# Substitutions in a nanobody directed at 4-carboxymuconolactone decarboxylase

The target was 4-carboxymuconolactone decarboxylase from Streptomycetaceae.

Target sequence: MHTFGDSWTRTALSTHDRSLVSVAIAATLGAFEPLRGQLRIALNNGVTRDEIVDLFIHLAAYAGAARAFETYQVALSVFAENTSSNPVESA

Starting nanobody, numbered sequentially along the chain: QVQLVESGGGLVQAGGSLRLSCAASGSISIYDPMGWYRQAPGKQRELVATILGETLTYYADSVKGRFTISRDNAKNTVYLQMNSLKPEDTAVYYCRHQGFRSSSADDYWGQGTQVTVSS

Computed backbone of the complex, before any changes:
């Protein structure tokens, strides 16, 4: 990813947990393009779609349902990238 | 490709209740928000309620406390329980499914079910 890897190499938080934190921060701030990037990273680091849904449900209790639904639209677009058709890739 | 079929609409007296159902063809992902919208004659279609998963809900202010959205993912069905109905709730109610998008919003909509609330 970026050369900001110092925070990503610390051991008290796993890469998986750091990805969840990064998604939550970007979603809470309404930073749509940073959120898109963090969601891609989270999926690549093994965060599941179920975990992302639970994250947004949890987030809604703190940042409000309106913000959570608004930013979840970004997650839908990222999920579509992973299942969107490249016809050659569908095997 | 998702097809949505609404049911449960009808004529009801003010103060009454109706339960709308929206059955989806195929498997519906817990990751796909579903919701209900309504359109009264001469007005724009407006959000009524939306749900993500089984528990995260959001409601228009005009229906809070009176309407409840729920979903049964095993049955691919979303419900709208409408209580304390008012004449201003009269509209065609549409089910919406927000599926995957490649670069734009591709949504699926039902054909609509009429709800008429008489005074």
């Amino acid at each position: 990813m970026h050369t900001f890897g110092d925070s990503w190499t610390r051991t008290a938080l796993s890469t998986h947990d750091r990805s969840l934190v990064s998604v939550a921060i970007a979603a809470t701030l309404g930073a749509f393009e940073p959120l898109r990037g963090q969601l891609r990273i989270a999926l690549n680091n093994g965060v599941t779609r179920d975990e992302i849904v639970d994250l947004f449900i949890h987030l809604a209790a703190y940042a409000g349902a309106a913000r959570a639904f608004e930013t979840y639209q970004v997650a839908l677009s990222v999920f579509a990238e992973n299942t969107s058709s490249n016809p050659v890739e569908s095997a | 490709q998702v097809q949505l079929v609404e049911s449960g609409g009808g004529l009801v007296q003010a103060g009454g209740s109706l339960r709308l159902s929206c059955a989806a063809s195929g498997s519906i992902s817990i990751y796909d928000p579903m919701g209900w919208y309504r359109q009264a004659p001469g007005k724009q279609r407006e959000l009524v309620a939306t749900i993500l998963g089984e528990t995260l809900t959001y409601y228009a202010d005009s229906v809070k406390g009176r309407f409840t959205i729920s979903r049964d993912n095993a049955k691919n069905t979303v419900y709208l329980q409408m209580n304390s109905l008012k004449p201003e709730d009269t509209a065609v109610y549409y089910c919406r499914h927000q599926g995957f998008r490649s670069s734009s919003a591709d949504d699926y909509w039902g054909q609509g079910t009429q709800v008429t609330v008489s005074s």

All structures and effects on binding reported here were computed, not measured.

## Tyr58Trp/Ser102Met

The first mutant replaced binder Tyr58 in CDR2 and Ser102 in CDR3. Neither had assignable contacts, because the starting nanobody could not be placed reliably on the target. The substitutions rendered the binder less sticky in the prediction, and the starting sequence remained the working design. Placement was still uncertain, so the cost of these larger side chains had no structural explanation.

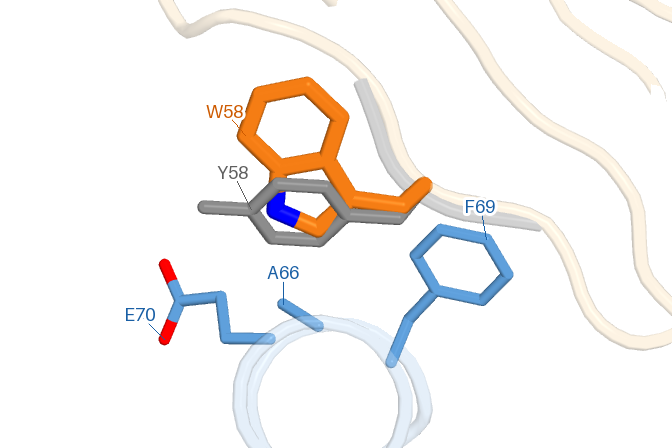
Tyr58Trp near target Ala66, Phe69 and Glu70, with the earlier binder overlaid on the mutant's pose and, as in all close-ups, the old side chain gray, the new one orange and target residues blue. The close-ups each come from a single predicted structure, whose polar contacts are dashed; the discussion ignores those that don't recur across predictions.

## Ile51Pro/Phe100Tyr

Binder Ile51 in CDR2 and Phe100 in CDR3 likewise had no established partners. Computed binding was essentially unaltered, and the mutant was not retained. Neither the backbone restraint of proline nor the added hydroxyl of tyrosine gave rise to a well-defined complex.

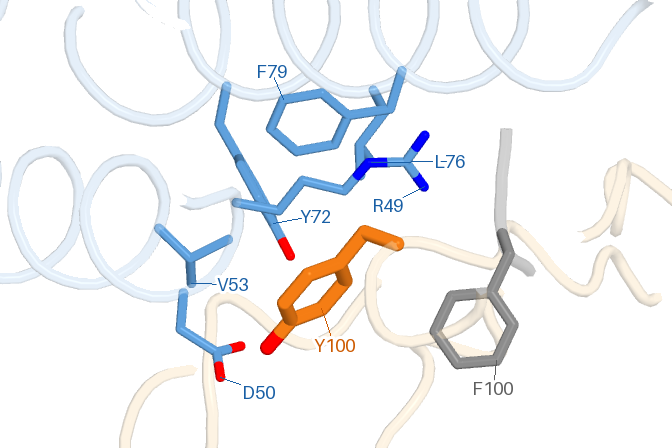
Phe100Tyr with target Arg49, Asp50, Val53, Tyr72, Leu76 and Phe79, the earlier binder overlaid on the mutant's pose.

## Leu52Trp/Gly99Arg/Phe100Leu

This mutant changed binder Leu52 in CDR2 and Gly99 and Phe100 in CDR3, all without known contacts. Following the substitutions, the binder was predicted to bind less tightly, and they were dropped. Its position remained unresolved, leaving no way to separate the effects of added bulk, added charge and the lost phenyl ring.

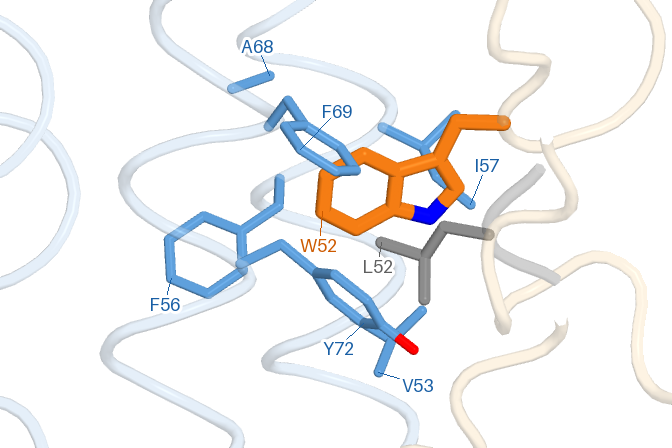
Leu52Trp with target Val53, Phe56, Ile57, Ala68, Phe69 and Tyr72.

## Pro33Val

Binder Pro33, in CDR1, had no defined contacts either. Predicted affinity after Pro33Val was greatly improved, and this mutant became the working design.

The nanobody now adopted a credible position on the target's helices, with Val33 against target Phe69 and Tyr72. A small, branched hydrophobic side chain probably suited these aromatic rings. Removing proline also restored a backbone NH and relaxed a conformational restriction, which may have helped the loop settle.

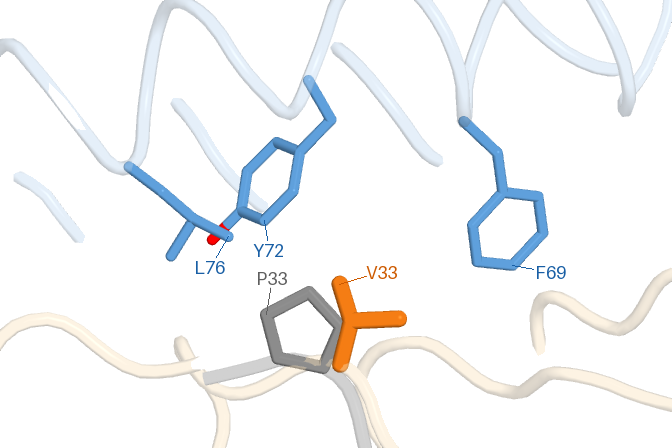
Pro33Val with target Phe69, Tyr72 and Leu76.

## Ile51Met/Thr57Trp

In CDR2 of the working design, Ile51 grazed target Phe69, and Thr57 lay at the fringe of target Ala65 and Phe69. The substitutions made the modelled binder far less sticky and were discarded. Met51 and Trp57 kept the same marginal contacts, so the interface did not explain the loss. Replacing two β-branched residues may have disturbed the support for the loop.

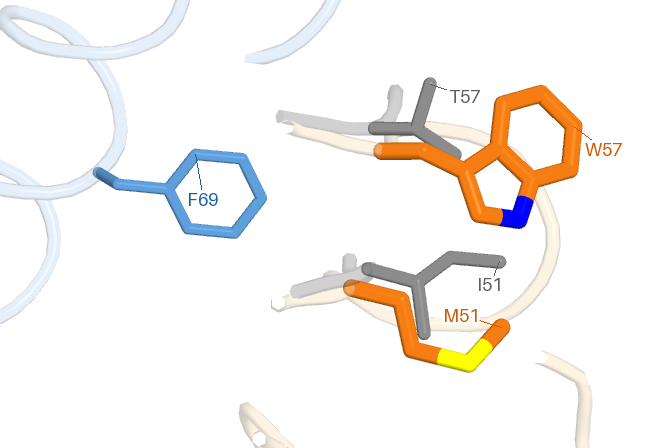
Ile51Met and Thr57Trp with target Phe69.

## Tyr31Leu/Tyr58His/Phe100Tyr

Binder Tyr31, in CDR1, rested against target Arg49, Asp50, Val53 and Phe79, hydrogen-bonded to Asp50 and formed a backbone hydrogen bond with Tyr72. Binder Tyr58 covered target Ala65, Ala66 and Phe69, while Phe100 met target Arg49, Leu76, Phe79 and Ala80. Much weaker binding was computed for the mutant, which was set aside.

It no longer docked reliably. Leucine could not reproduce the side-chain hydrogen bond to Asp50, and histidine brought polarity to a nonpolar patch. Either could have contributed, but no substitution was isolated.

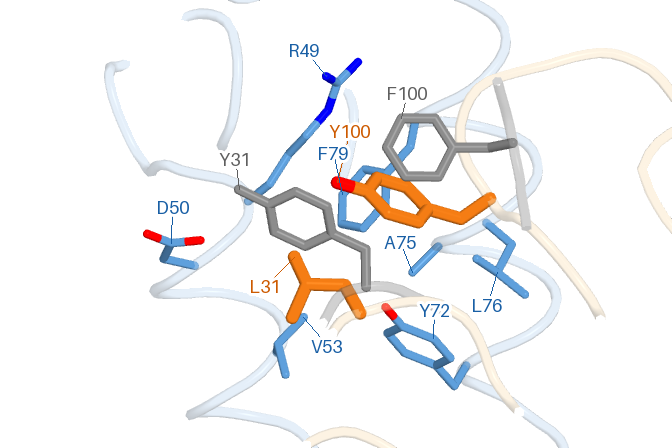
Tyr31Leu and Phe100Tyr overlaid on the working design's pose, with target Arg49, Asp50, Val53, Tyr72, Leu76 and Phe79.

## Leu52Lys

Binder Leu52 sat among target Val53, Phe69 and Tyr72. Following Leu52Lys, the binder was expected to bind far less tightly, and leucine was kept. The complex lost its defined arrangement. Lysine would have put a charge into a hydrophobic site with no acidic partner among these residues, and the cost of removing water from that charge was the likely cause.

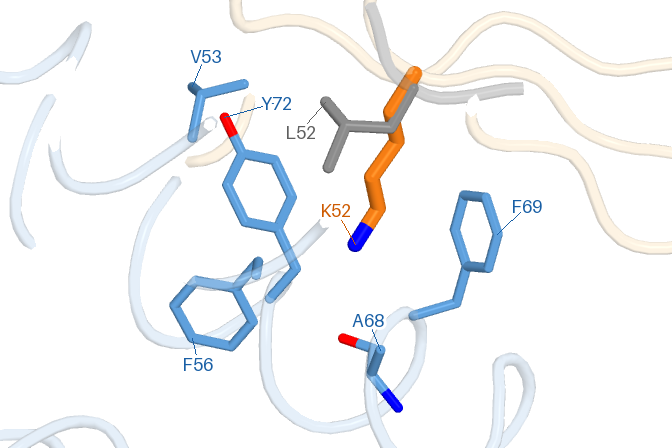
Leu52Lys overlaid on the working design's pose, with target Val53, Phe56, Ala68, Phe69 and Tyr72.

## Leu52Glu/Tyr58Phe/Phe100Leu

This mutant altered binder Leu52, beside target Val53, Phe69 and Tyr72; Tyr58, over target Ala65, Ala66 and Phe69; and Phe100, against target Arg49, Leu76, Phe79 and Ala80. Predicted affinity was sharply reduced, and the working design stood. No dependable complex emerged. Together with the lysine result, this suggested that position 52 tolerated neither sign of charge, although the accompanying substitutions could also have been costly.

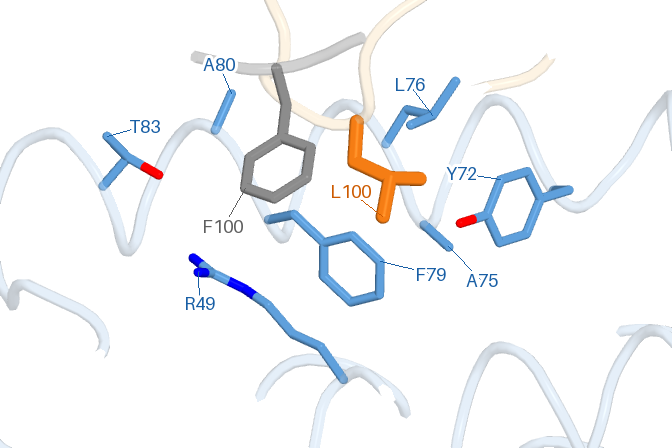
Phe100Leu overlaid on the working design's pose, with target Arg49, Tyr72, Leu76, Phe79 and Ala80.

## Thr50Trp/Thr55Val

In CDR2, binder Thr50 lay against target Phe69, and Thr55 only brushed target Ile57. The pair rendered the binder much less sticky in the model and was not adopted. Trp50 retained Phe69 and reached target Gln73, whereas Val55 had no persistent partner. A longer reach therefore did not ensure a better fit. The indole may have crowded the interface, or the loop may have needed a threonine hydroxyl.

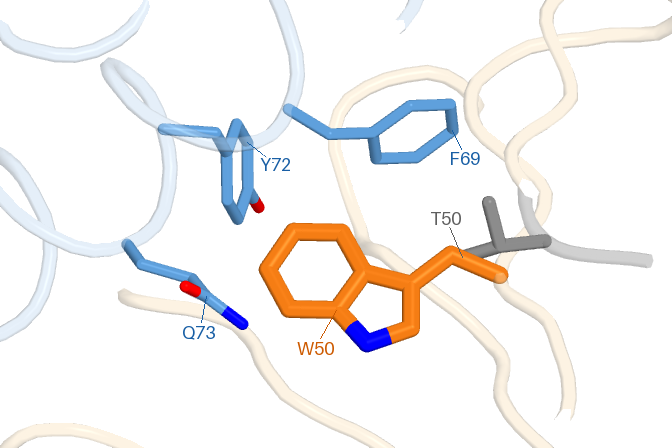
Thr50Trp with target Phe69, Tyr72 and Gln73.

## Gln98Gly/Gly99Trp/Phe100Tyr

In CDR3, binder Gln98 hydrogen-bonded to target Gln73, Gly99 skimmed target Leu76, and Phe100 contacted target Arg49, Leu76, Phe79 and Ala80. The computation gave far weaker binding, and the mutant was rejected. Its placement became unreliable. Glycine at 98 removed the bonding amide, while tryptophan at 99 introduced a large ring where there had been no side chain. Both plausibly disrupted the loop's fit.

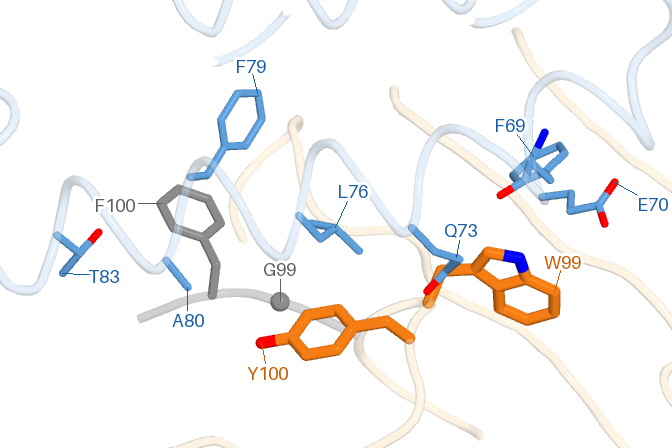
Gly99Trp and Phe100Tyr overlaid on the working design's pose, with target Phe69, Gln73, Leu76, Phe79 and Ala80.

## Ser103Leu

Binder Ser103, in CDR3, made no lasting contact with the target. With leucine there, the binder was predicted to bind less tightly, so serine stayed. Leu103 found no partner either, although binder Leu56 gained contact with target Ala65. The contacts did not account for the decline; an exposed position may simply have suited a small polar residue better.

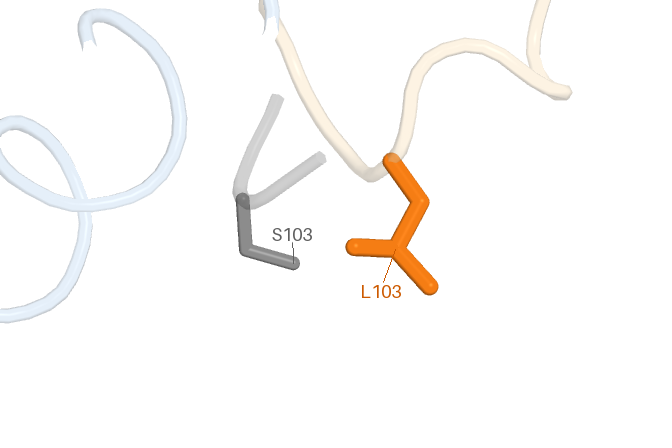
Ser103Leu, with the earlier binder overlaid on the mutant's pose and no target residue near enough to be drawn.

## Tyr31Arg/Ala105Val

Binder Tyr31 contacted target Arg49, Asp50, Val53 and Phe79, with a hydrogen bond to Asp50 and a backbone bond to Tyr72. Ala105, in CDR3, had no stable partner. Modelled affinity improved, and the mutant became the working design.

Arg31 formed salt bridges with target Asp50 and Asp54, stayed against Val53 and preserved the backbone bond to Tyr72. Val105 reached target Phe79 and Ala80. The binder also shifted, bringing its Leu52 to target Ile57, Leu56 to target Ala65 and Gln98 to target Leu76, while its Phe100 left target Ala80. Charge complementarity and added nonpolar contact were both plausible sources of the gain, and their shares could not be separated.

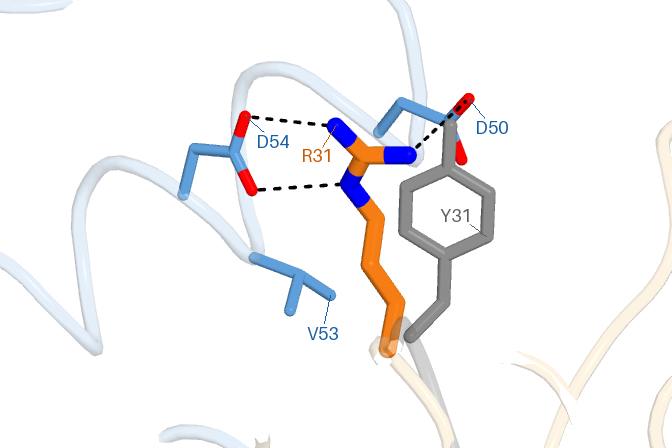
Tyr31Arg with target Asp50, Val53 and Asp54, the earlier binder overlaid on the mutant's pose.

## Ser104Asn

Binder Ser104, in CDR3, was linked to target Arg49 by a backbone hydrogen bond. Ser104Asn left the binder about as sticky as before in the prediction and was not carried forward. Asn104 only grazed Arg49. Binder Val105 gained target Leu76, while Phe100 lost target Tyr72. These changes may have offset one another, or the bond may have contributed little.

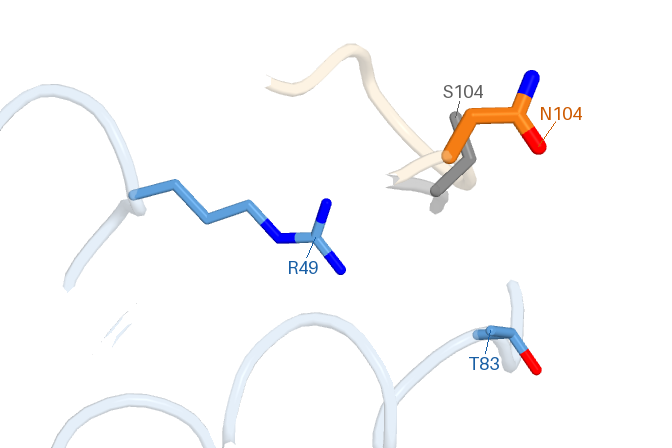
Ser104Asn with target Arg49 and Thr83.

## Phe100Thr

Binder Phe100 now spanned target Arg49, Val53, Tyr72, Leu76 and Phe79. Weaker binding was computed for Phe100Thr, and phenylalanine was retained.

Thr100 touched target Leu76, Phe79 and Ala80 but no longer reached Arg49, Val53 or Tyr72. The binder moved, and its Arg31 lost the salt bridge to target Asp54 while its Leu52 left target Ile57. New contacts from Arg31 to target Arg49, and from Val105 to target Leu76 and Ser77, did not compensate. A large ring at 100 apparently bridged the helices and helped hold the other loops in register.

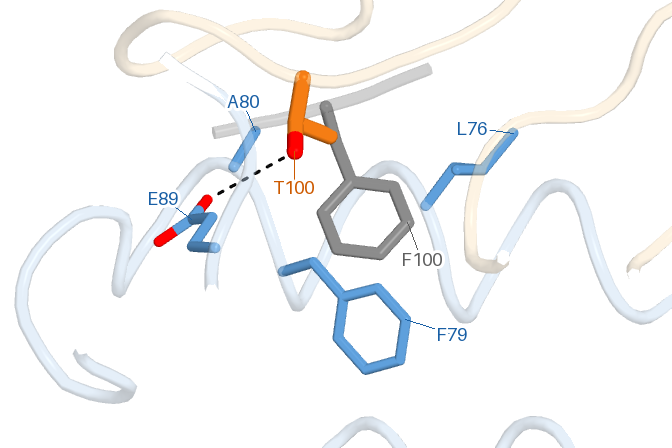
Phe100Thr with target Leu76, Phe79, Ala80 and Glu89, the earlier binder overlaid on the mutant's pose.

## Phe100His/Arg101Ala/Val105Met

These CDR3 substitutions replaced Phe100, which met target Arg49, Val53, Tyr72, Leu76 and Phe79; Arg101, which had a backbone hydrogen bond with target Arg49; and Val105, which lay on target Phe79 and Ala80. The resulting binder was expected to bind much less tightly and was discarded.

His100 hydrogen-bonded to target Asp50 and made a backbone bond with Arg49, but lost Tyr72 and Leu76. Ala101 kept only a glancing contact with Arg49, and Met105 extended to target Thr83. Elsewhere, binder Leu56 gained target Ala68, but Arg31 lost its bond to target Tyr72, and both Val33 and Leu52 left target Phe69. The new polar bonds probably could not repay this loosening around the target's aromatic residues.

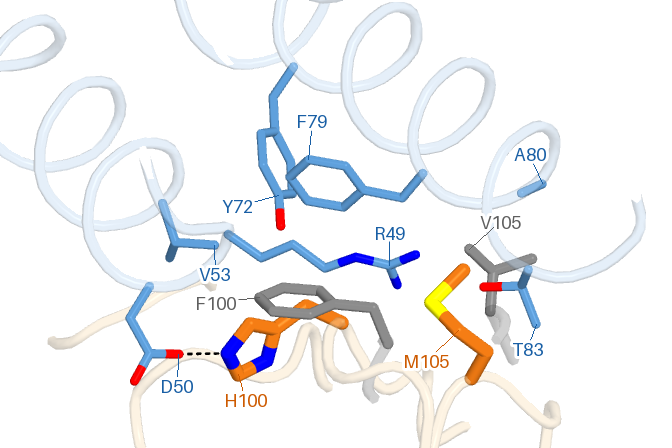
Phe100His and Val105Met with target Arg49, Asp50, Val53, Tyr72, Phe79, Ala80 and Thr83.

## Asp32Asn/Gly99Arg

Binder Asp32, in CDR1, lightly touched target Tyr72, and Gly99 lightly touched target Tyr72 and Leu76. Predicted affinity fell steeply, leaving the working design unchanged. The mutant could not be positioned with any certainty. Every mutant that enlarged Gly99 had fared worse, suggesting limited room or a backbone shape that required glycine. However, Gly99 was never changed alone, and removing the charge at 32 may also have mattered.

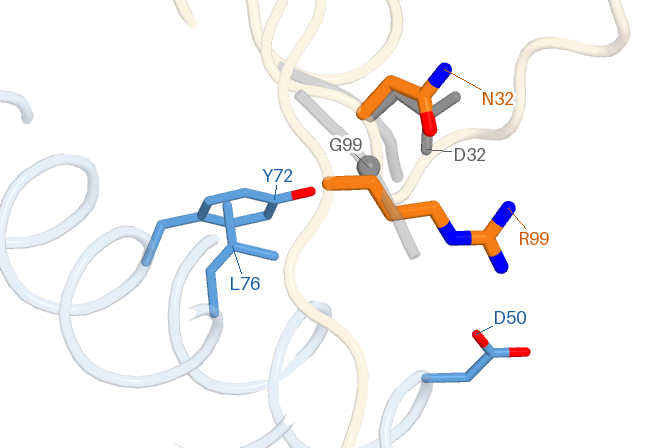
Asp32Asn and Gly99Arg overlaid on the working design's pose, with target Asp50, Tyr72 and Leu76.

## Leu56Val/Tyr58Leu/Phe100Tyr

In CDR2, binder Leu56 contacted target Ala60, Ala65 and Phe69, and Tyr58 contacted target Ala66 and Phe69. Binder Phe100 lay across target Arg49, Val53, Tyr72, Leu76 and Phe79. The substitutions rendered the modelled binder stickier, and the mutant became the working design.

Val56 kept its predecessor's partners and added target Ile57, while Leu58 maintained Ala66 and Phe69. Tyr100 preserved the phenylalanine contacts and added a hydrogen bond to target Asp50. Unlike histidine, it thus supplied this bond while still reaching Tyr72 and Leu76. The credit could not be assigned to Tyr100 alone, particularly as it had appeared in earlier unimproved mutants; smaller CDR2 side chains may also have fitted the alanine-rich surface better.

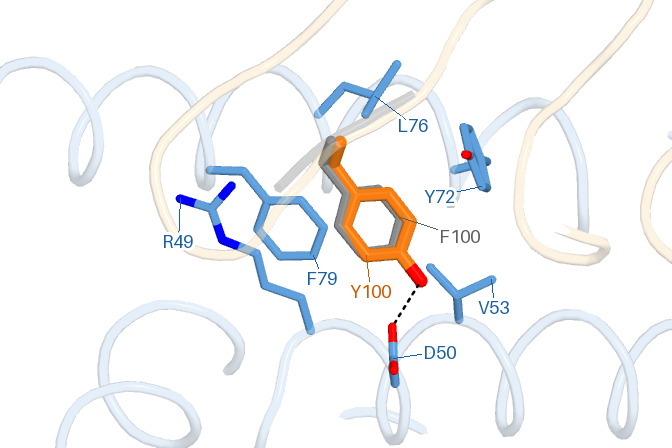
Phe100Tyr with target Arg49, Asp50, Val53, Tyr72, Leu76 and Phe79.

## The final design and the target's preferences

The best design overall carried Tyr31Arg/Pro33Val/Leu56Val/Tyr58Leu/Phe100Tyr/Ala105Val. Its interface was modelled with confidence, and it was predicted to bind far more tightly than the starting nanobody.

Final sequence: QVQLVESGGGLVQAGGSLRLSCAASGSISIRDVMGWYRQAPGKQRELVATILGETVTLYADSVKGRFTISRDNAKNTVYLQMNSLKPEDTAVYYCRHQGYRSSSVDDYWGQGTQVTVSS

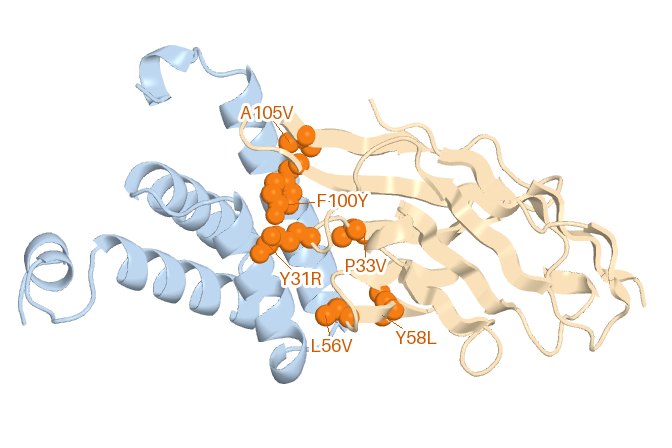
The final complex, with the target pale blue, the binder pale orange and side chains that differ from the start shown as orange spheres.

The predictions favored compact, uncharged side chains around target Phe69 and Tyr72. Binder Val33 gave the clearest individual gain, and Thr50, Leu52, Val56 and Leu58 surrounded Phe69, extending the interface to target Ile57, Ala60, Ala65 and Ala66. At binder position 100, the predictions favored a large aromatic ring spanning target Val53, Tyr72, Leu76 and Phe79, with a small hydrophobic residue at 105 covering Phe79 and Ala80.

Polar groups were favored where they had specific partners: binder Arg31 with target Asp50 and Asp54, the Tyr100 hydroxyl with Asp50, and Gln98 with target Gln73. Binder residues 101 and 104 added backbone bonds with target Arg49, although the latter appeared dispensable.

Single substitutions argued against proline at binder position 33, charge at 52, a small polar residue at 100 and leucine at the noncontacting position 103. Combined mutants argued, less conclusively, against enlarging Gly99 or introducing tryptophan into CDR2. Overall, the predictions favored preserving the close fit around target Phe69 and Tyr72 over gaining new contacts at its expense.